# Fitting a nanobody to a cupin barrel

How do you cover a greasy surface that has charges scattered through it? That is the problem at this site on a Cupin 2 conserved barrel domain protein from Clostridium. Phenylalanines, leucines and histidines sit beside arginine, lysine and acidic side chains, and a polar group stripped of its water generally needs a new partner.

The target, possibly one domain of the full protein: MQLVRISDHQVYSDDRFVKKDMINEEKALMFMLNLKPGQEIPPHTHGERGLIIYVVSGSGTLSVSNKTEKIAVGDAIYCSGNELFSMKNTSEGNLSCFASLTK

The starting nanobody (VHH): QVQLVESGGGLVQAGGSLRLSCAASRSISKFVVMGWYRQAPGKQRELVADILINGKANYADSVKGRFTIARDNAKNTAYLQMNSLKPEDTAVYYCNAEAIGSPESDLWGQGTQVTVSS

Backbone model:
């Protein structure tokens, strides 16, 4: 069993978004995506791994391929590895998402 | 493991140019962000420039118009063209990269010294 405290991994930078790794296993990666207001993760794909996102705190927008959704605390999103994913903190507060890449 | 390998540093006179390169040791995944930070003696490490996988570049105000960042996504390589160098550009320059699609996160090169003499 590996236990992580999400609150220990909500780390932000003025320069750009922060990917904070939590658990790194062959079949599953678990990390935080942490964005200050206005920061963005550009469109990209994840190859063979599916992406799971859960909004831990804050709000923003998330895009998968051609579909854009507003997201907030409690929202969960799945994106296949070949879908184009991006995210932006469009709010005035910090955004933190739990993320996992699985195969 | 993926490692970042830096090259192109050295000693140059004020007004001169240098081109830094940073490449991944293996092409396992594409970096979402690649960039350059610098640290002068007694100062904190600061962002110089970064470039997103879609080609969007951001620059520190102190280098705008003098430095140009570019990337070759097929090679996971970034380049920093530094023109009109000033003595205040003297620092150790560190390559940094982030890959969300793989286990490699917040990777740093070993640093390369850039020294600009007056």
């Amino acid at each position: 069993m590996q236990l992580v405290r999400i609150s220990d991994h909500q780390v932000y930078s003025d320069d750009r978004f922060v990917k904070k790794d939590m658990i790194n296993e062959e079949k599953a990666l678990m990390f935080m995506l942490n964005l200050k207001p206005g920061q963005e993760i550009p469109p990209h794909t994840h190859g063979e791994r599916g992406l799971i996102i859960y909004v831990v705190s804050g709000s923003g927008t998330l895009s998968v391929s051609n579909k854009t959704e507003k997201i907030a605390v409690g929202d969960a999103i799945y994106c296949s590895g070949n879908e184009l994913f991006s995210m932006k903190n469009t709010s005035e507060g910090n955004l933190s998402c739990f993320a996992s890449l699985t195969k | 493991q993926v490692q970042l390998v830096e090259s192109g540093g050295g000693l140059v006179q004020a007004g001169g140019s240098l081109r830094l390169s940073c490449a991944a040791s293996r092409s396992i995944s594409k970096f979402v962000v690649m960039g350059w930070y610098r640290q002068a003696p007694g100062k904190q490490r600061e962002l110089v420039a970064d470039i997103l996988i879609n080609g969007k570049a951001n620059y520190a105000d102190s280098v705008k118009g003098r430095f140009t960042i570019a990337r070759d996504n097929a090679k996971n390589t970034a380049y920093l063209q530094m023109n009109s160098l000033k003595p205040e550009d003297t620092a150790v320059y560190y390559c940094n990269a982030e890959a969300i699609g793989s286990p490699e996160s917040d990777l740093w090169g070993q640093g390369t010294q850039v020294t600009v003499s007056s």

Every structure and outcome here is a computed prediction, with no experimental measurement behind it. Numbering runs sequentially along each chain and follows no antibody scheme. Each trial mutates the current lead, the best design so far, beginning with the starting nanobody.

## The charged patches and the Pro42 loop

Q: Trial 1 makes Asp50Glu in CDR2 and Glu98Ser in CDR3. Asp50 forms a salt bridge with the target's Arg16, while Glu98 lies against its Phe17 and Lys19. What happens?

A: The variant is a poorer predicted binder, with no reliable docking arrangement. A longer acid may misalign the bridge, or serine may cover too little surface.

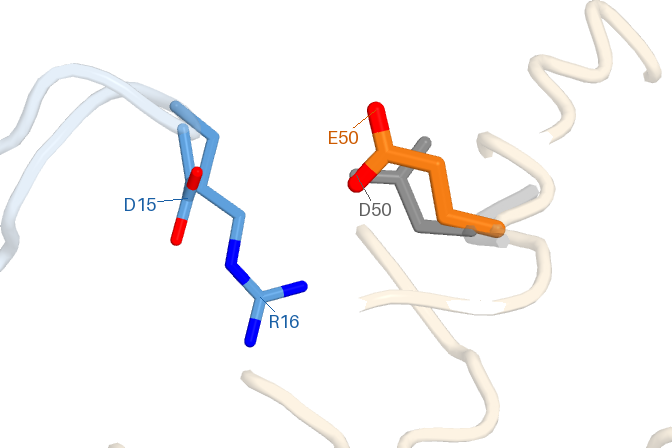
Asp50Glu near target Asp15 and Arg16, with the old side chain gray, the new one orange and target residues blue. Dashes in these pictures mark polar contacts in a single prediction; the text follows the consensus of the predictions, so the two can differ.

Q: In CDR3, Pro103 touches the target's Leu29 and Ser105 its Lys19. What do Pro103Leu and Ser105Asp do in trial 2?

A: The predicted effect is roughly neutral, and the current lead stays. Leu103 keeps the Leu29 contact. Asp105 forms a salt bridge with Lys19 but sits near the target's Asp21, so repulsion may cancel the gain.

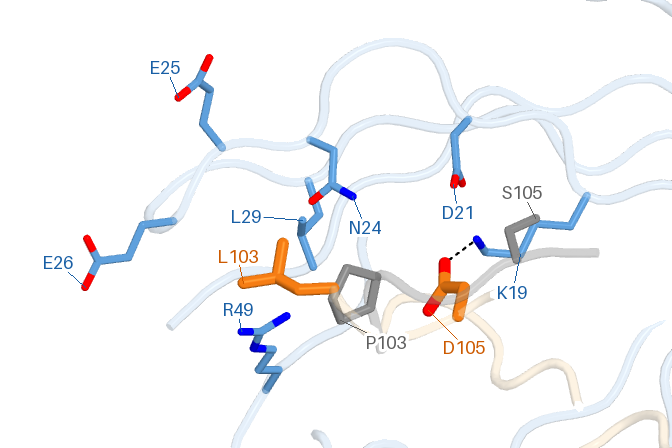
Pro103Leu and Ser105Asp with target Lys19, Asp21 and Leu29.

Q: Trial 3 pairs Ile53Glu with Asn96Gln. Ile53, in CDR2, rests on the target's Pro42, and Asn96, in CDR3, hydrogen-bonds to its Arg16. How does it fare?

A: The modelled interface deteriorates sharply and the placement becomes uncertain. Proline offers a carboxylate no partner, and glutamine may overshoot the hydrogen bond.

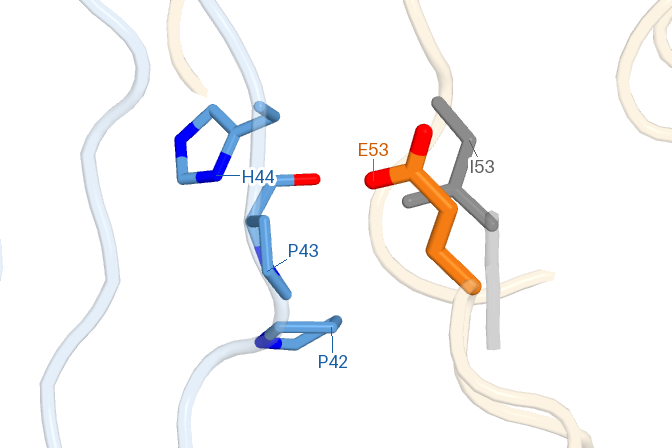
Ile53Glu beside target Pro42, Pro43 and His44.

Q: Ile100, in CDR3, nestles among the target's Phe17, Lys19, Phe31 and Ile41. What if trial 4 combines Ile100Asn with Ile53Val, over the target's Pro42?

A: This is expected to be a weaker binder. The nanobody shifts, and although Val53 still meets Pro42, Asn100 touches only the target's Lys19 and His46. Lost hydrophobic packing is a likely cause.

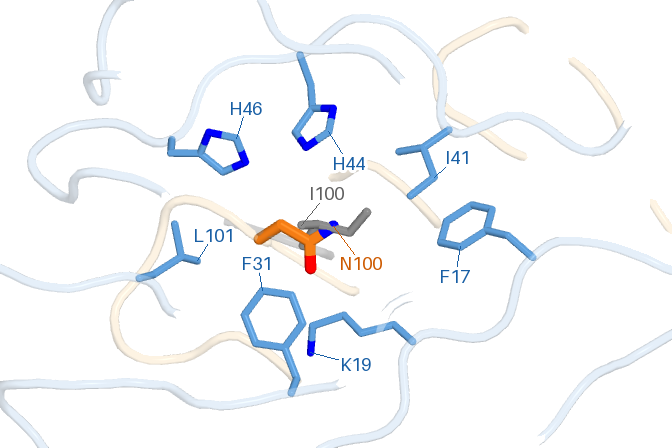
Ile100Asn among target Phe17, Lys19, Phe31, Ile41 and His46.

Q: CDR2's Leu52 and Ile53 both lean on the target's Pro42. What comes of exchanging them, Leu52Ile and Ile53Leu, in trial 5?

A: The swap is predicted to destabilize the complex, and no dependable binding mode emerges. These residues are isomers, so the position of the branch may matter.

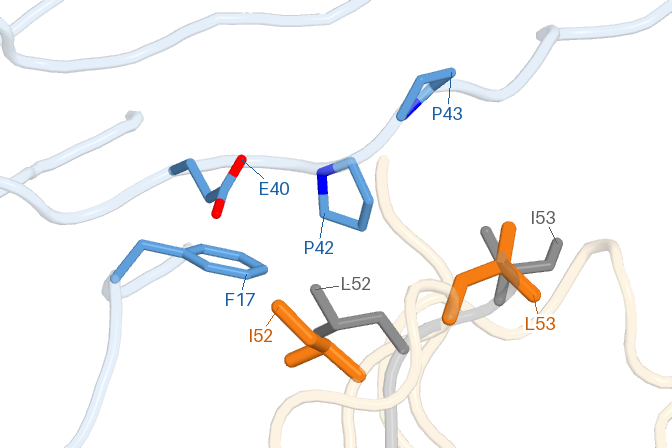
Leu52Ile and Ile53Leu near target Glu40, Pro42 and Pro43.

Q: Trial 6 shortens two side chains with Leu52Val and Glu98Thr. The first position contacts the target's Pro42, the second its Phe17 and Lys19. What changes?

A: Predicted binding stays about level, so the starting design remains the current lead. Val52 still reaches Pro42. Thr98 keeps Phe17 and gives up Lys19 for a hydrogen bond to the target's Arg16, apparently an even trade.

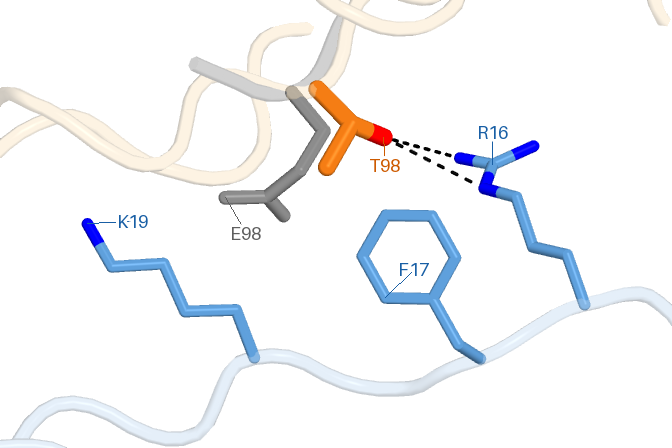
Glu98Thr with target Arg16, Phe17 and Lys19.

## CDR3 and the aromatic cluster

Q: Val33, in CDR1, sits against the target's Arg16 and Phe17, and Ile100 against the cluster around its Phe17 and Phe31. What follows from Val33Ile and Ile100Glu in trial 7?

A: The predicted effect is strongly negative, with no trustworthy pose. Burying an acid among hydrocarbons is probably costly, even near a lysine, though Ile33 could also crowd its neighbors.

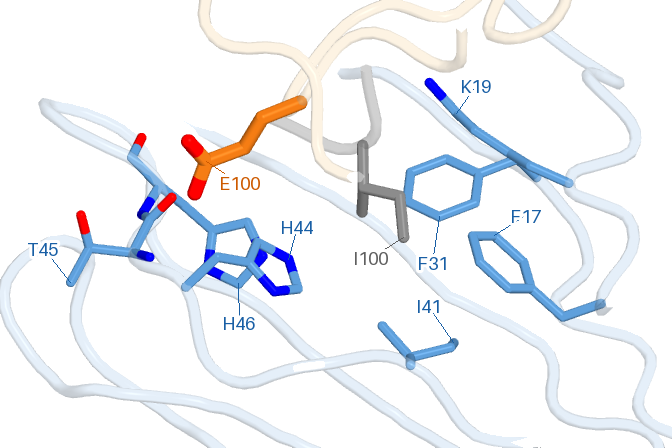
Ile100Glu, laid onto the earlier design's pose, amid target Phe17, Lys19, Phe31 and Ile41.

Q: Trial 8 introduces Ile100Trp at that same cluster and Pro103Phe where proline meets the target's Leu29. What do the aromatic rings do?

A: The modelled interface improves, and this becomes the current lead. Trp100 spans the target's Phe17, Lys19, Leu33, Ile41 and His44, while Phe103 moves to its Glu25 and Glu26. The binder's Gly101 also gains a backbone hydrogen bond to the target's Arg49. The broad indole plausibly fills the space better, though either mutation could contribute.

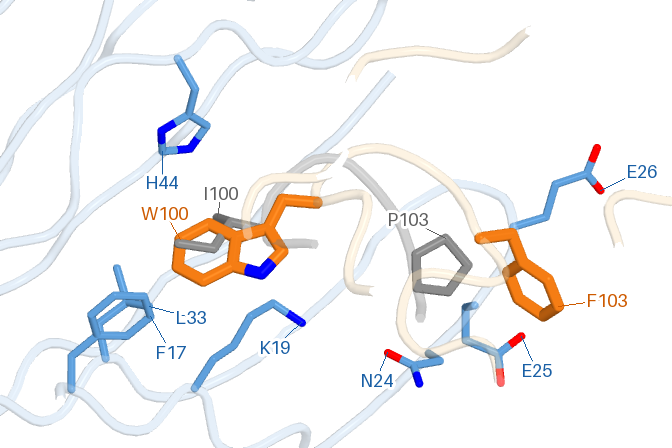
Ile100Trp and Pro103Phe with target Phe17, Lys19, Glu25, Glu26, Leu33 and His44.

Q: With Trp100 in that pocket and Phe103 on the target's Glu25 and Glu26, what is the result of Trp100Phe and Phe103Pro in trial 9?

A: It is a poorer predicted binder than the current lead. Phe100 keeps most of tryptophan's neighbors but loses the target's Ile41. Pro103 returns to the target's Leu29, with a backbone hydrogen bond to its Asn24. Reduced coverage at either position could be responsible.

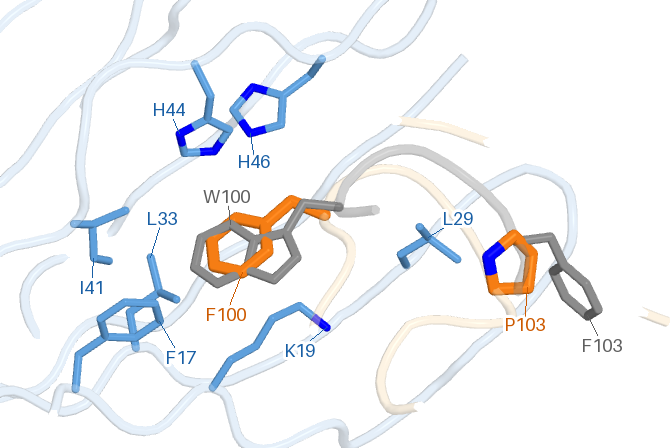
Trp100Phe and Phe103Pro near target Phe17, Leu29, Leu33 and Ile41.

Q: Trial 10 tests Trp100His in the pocket and Gly101Ile, where the backbone bonds to the target's Arg49. How does the loop respond?

A: The pair is predicted to destabilize the complex severely, leaving the nanobody's position unresolved. Histidine is smaller and more polar than tryptophan, and isoleucine may restrict the loop's shape.

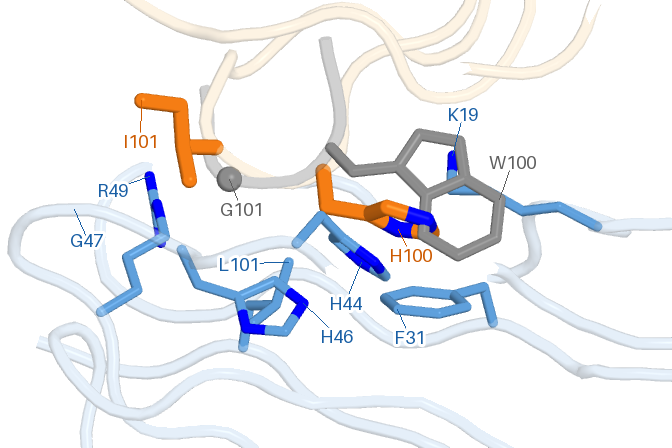
Trp100His and Gly101Ile near target His44, His46 and Arg49.

## Across the CDR loops

Q: In the current lead, Val33 touches the target's Arg16, and Leu52 its Phe17 and Pro42. Where do Val33Glu and Leu52Met take trial 11?

A: To a much weaker expected binder, without a credible pose. Glutamate might seem a match for Arg16, but the binder's Asp50 and Glu98 already pair with it, so another acid may be one too many. Methionine's share is unknown.

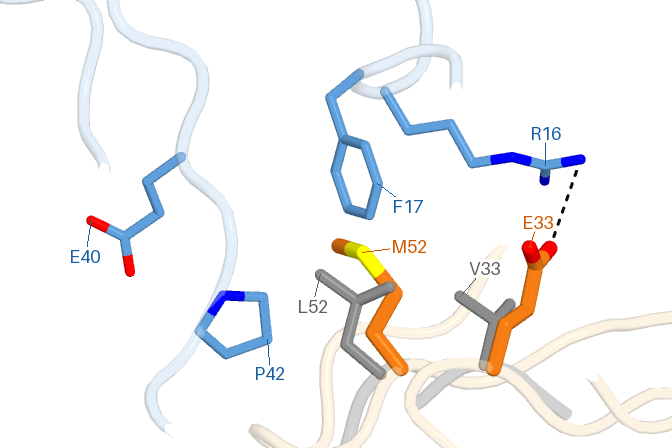
Leu52Met and Val33Glu with target Arg16, Phe17 and Pro42.

Q: Trial 12 combines Asp50Glu, at the salt bridge to the target's Arg16, with Ile53Tyr, over its Pro42. What do the longer side chains do?

A: The modelled interface deteriorates badly, and docking is unreliable. Both trials containing Glu50 lose ground, hinting that the bridge needs aspartate's length, but tyrosine's bulk is also a suspect.

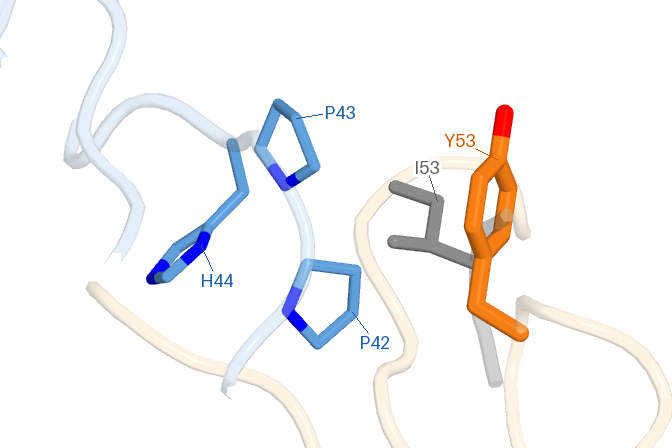
Ile53Tyr beside target Pro42, Pro43 and His44.

Q: Trp100 occupies the pocket, while Ser102 only grazes the target's Leu29. What about Trp100Thr with Ser102Ile in trial 13?

A: The predicted effect is heavily negative. Thr100 keeps the target's Lys19 and hydrogen-bonds to its His44 and His46, but loses its Phe17, Leu33 and Ile41. Ile102 finds no stable partner. Polar bonds seem unable to replace the hydrophobic packing.

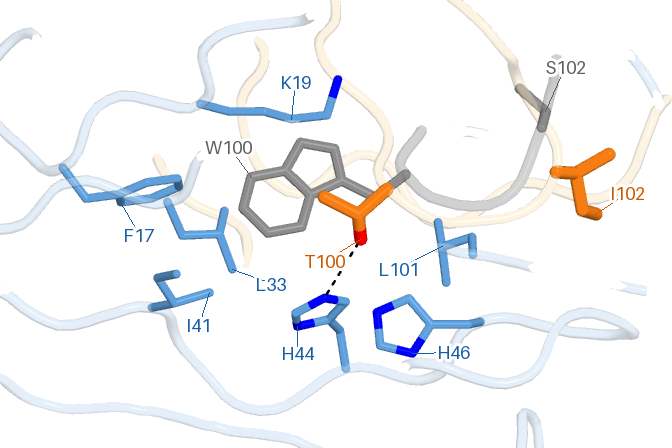
Trp100Thr and Ser102Ile with target Phe17, Lys19, His44 and His46.

Q: Trial 14 makes Gly101Asp and Ser102Gly, where the old residues bond to the target's Arg49 and brush its Leu29, respectively. How does that play out?

A: The variant is expected to be a weaker binder. Asp101 lies against the target's His46 and loses the Arg49 bond, while Gly102 makes only glancing contact. The lost bond or a floppier loop may be the cause.

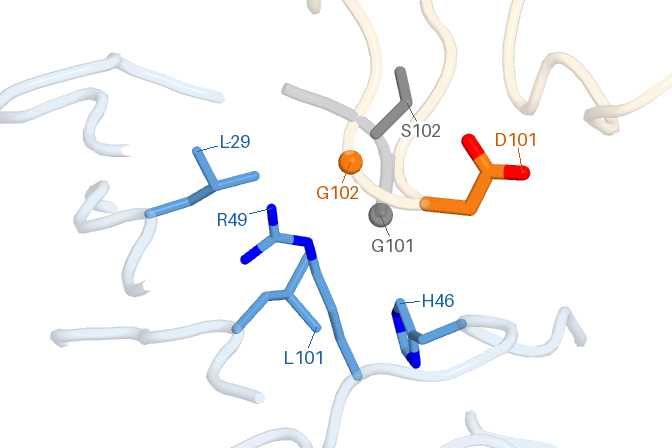
Gly101Asp and Ser102Gly near target Leu29, His46 and Arg49.

Q: CDR2's Asn58 rests against the target's Asp15, and Trp100 lies between its Phe17 and His44. What do Asn58Glu and Trp100Tyr bring in trial 15?

A: They give a far poorer predicted binder that cannot be placed with confidence. Glu58 would put like charges together, and tyrosine may bury its hydroxyl awkwardly.

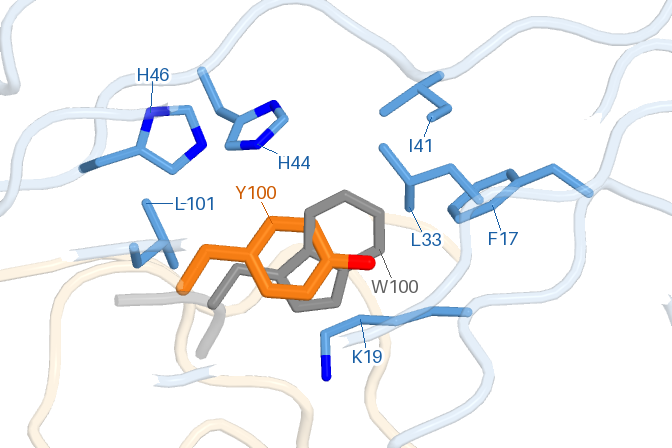
Trp100Tyr among target Phe17, Leu33, Ile41 and His44.

Q: Trial 16 alters CDR1 with Val32Ala and Val33Met. The valines contact the target's His44 and Arg16, respectively. What is the effect?

A: The mutations are predicted to destabilize the complex greatly, and no convincing arrangement remains. Alanine may leave a gap while methionine crowds the space beside it.

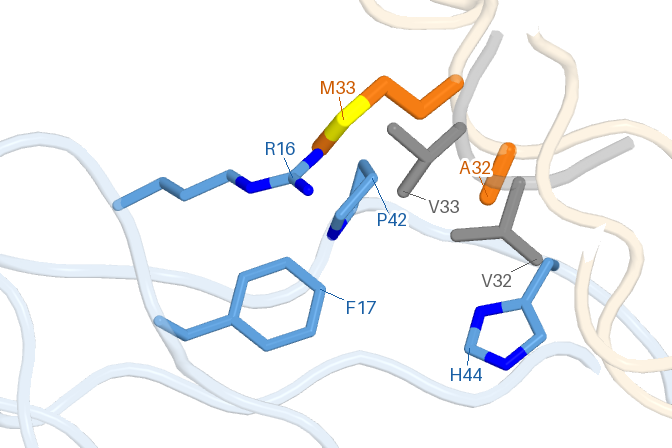
Val33Met and Val32Ala near target Arg16 and His44.

## Around the target's Phe17, Pro42 and Arg16

Q: Leu52 contacts the target's Phe17 and Pro42, and Glu98 has a salt bridge to its Arg16. How do Leu52Phe and Glu98Leu fare in trial 17?

A: The modelled interface improves greatly, and the variant takes over as the current lead. Phe52 lies against the target's Glu40 and Pro42, and Leu98 against its Phe17 and Lys19. Framework residues Tyr37 and Leu47 regain contact with the target's Asp15. Better nonpolar coverage probably outweighs the lost bridge, especially as Asp50 still pairs with Arg16.

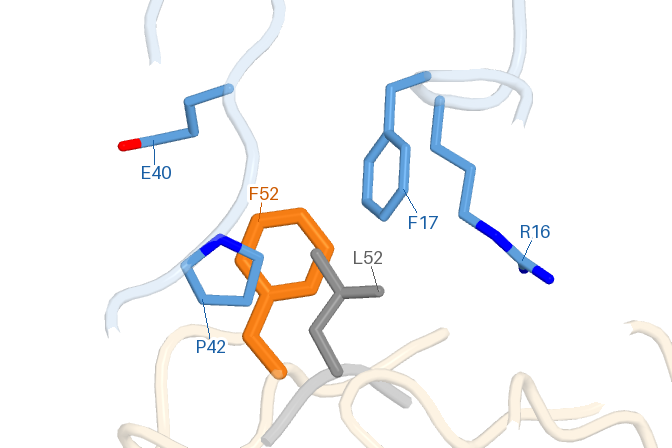
Leu52Phe with target Arg16, Phe17, Glu40 and Pro42.

Q: Trial 18 applies Phe52Leu, on the target's Glu40 and Pro42, and Asn54Asp, which sits just within reach of its Pro42 and Pro43. What results?

A: This is expected to be a much weaker binder. Both new residues touch Pro42, but position 52 loses Glu40. Tyr37 lets go of the target's Asp15, and Trp100 loses a backbone hydrogen bond to its Lys19. Losing the ring, adding a charge, or both may unsettle the fit.

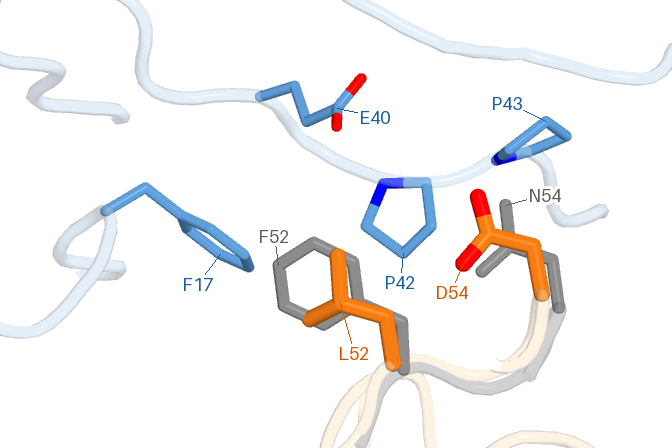
Phe52Leu and Asn54Asp near target Glu40, Pro42 and Pro43.

Q: In CDR3, Gly101 has its backbone bond to the target's Arg49, and Asp106 a salt bridge to its Arg16. What do Gly101Asp and Asp106Asn do in trial 19?

A: The predicted effect is positive, and both mutations are kept. Asp101 only skims the target's Leu29, His46 and Leu101, and Asn106 hardly reaches Arg16, so the contacts do not explain the gain. Gly101Asp also featured in trial 14's decline, with a different partner and lead, so its value may depend on context.

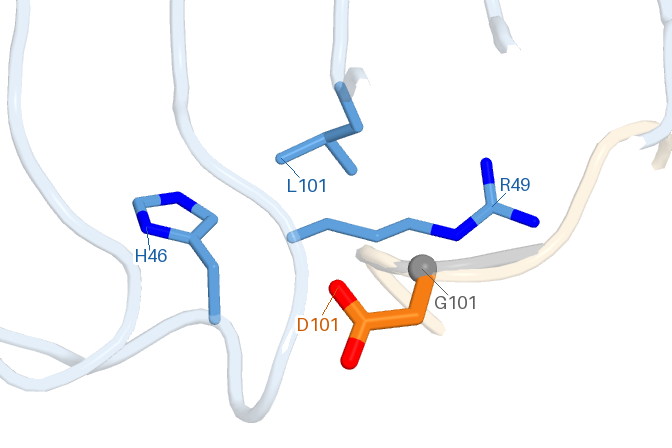
Gly101Asp near target His46, Arg49 and Leu101.

## The whole interface

The best design overall comes from trial 19 and carries Leu52Phe, Glu98Leu, Ile100Trp, Gly101Asp, Pro103Phe and Asp106Asn. It is a far better predicted binder than the start, with a confidently modelled interface.

Its sequence: QVQLVESGGGLVQAGGSLRLSCAASRSISKFVVMGWYRQAPGKQRELVADIFINGKANYADSVKGRFTIARDNAKNTAYLQMNSLKPEDTAVYYCNALAWDSFESNLWGQGTQVTVSS

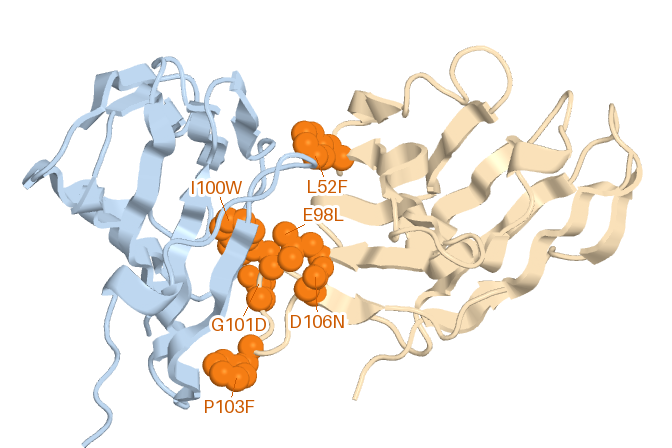
The final complex, with the target pale blue, the binder pale orange and side chains that differ from the start as orange spheres.

What does this target want? Mutations came in pairs, so single-position preferences are inferences, but the predictions favor a large aromatic anchor at binder position 100. In the final model, Trp100 packs among the target's Phe17, Lys19, Phe31, Leu33, Ile41 and Phe85 and hydrogen-bonds to its His44 and His46.

Around that anchor, they favor nonpolar cover: Leu98 on the target's Phe17 and Lys19, Phe52 and Ile53 on its Pro42, and Phe103 along its Asp21 to Asn24. The compact Val32 and Val33 complete the fit against the target's His44 and Phe17.

The favored design also keeps well-placed polar partners. Asp50 and Asn96 hold the target's Arg16, Tyr37 its Asp15, Lys56 its Glu40, and Ser105 its Lys19 and Asp21.

The predictions argue against small or charged residues at binder position 100, acids at 33, 53 or 58, and lengthening Asp50. An added salt bridge is no guarantee here, and a design can give one up and still be predicted to bind better.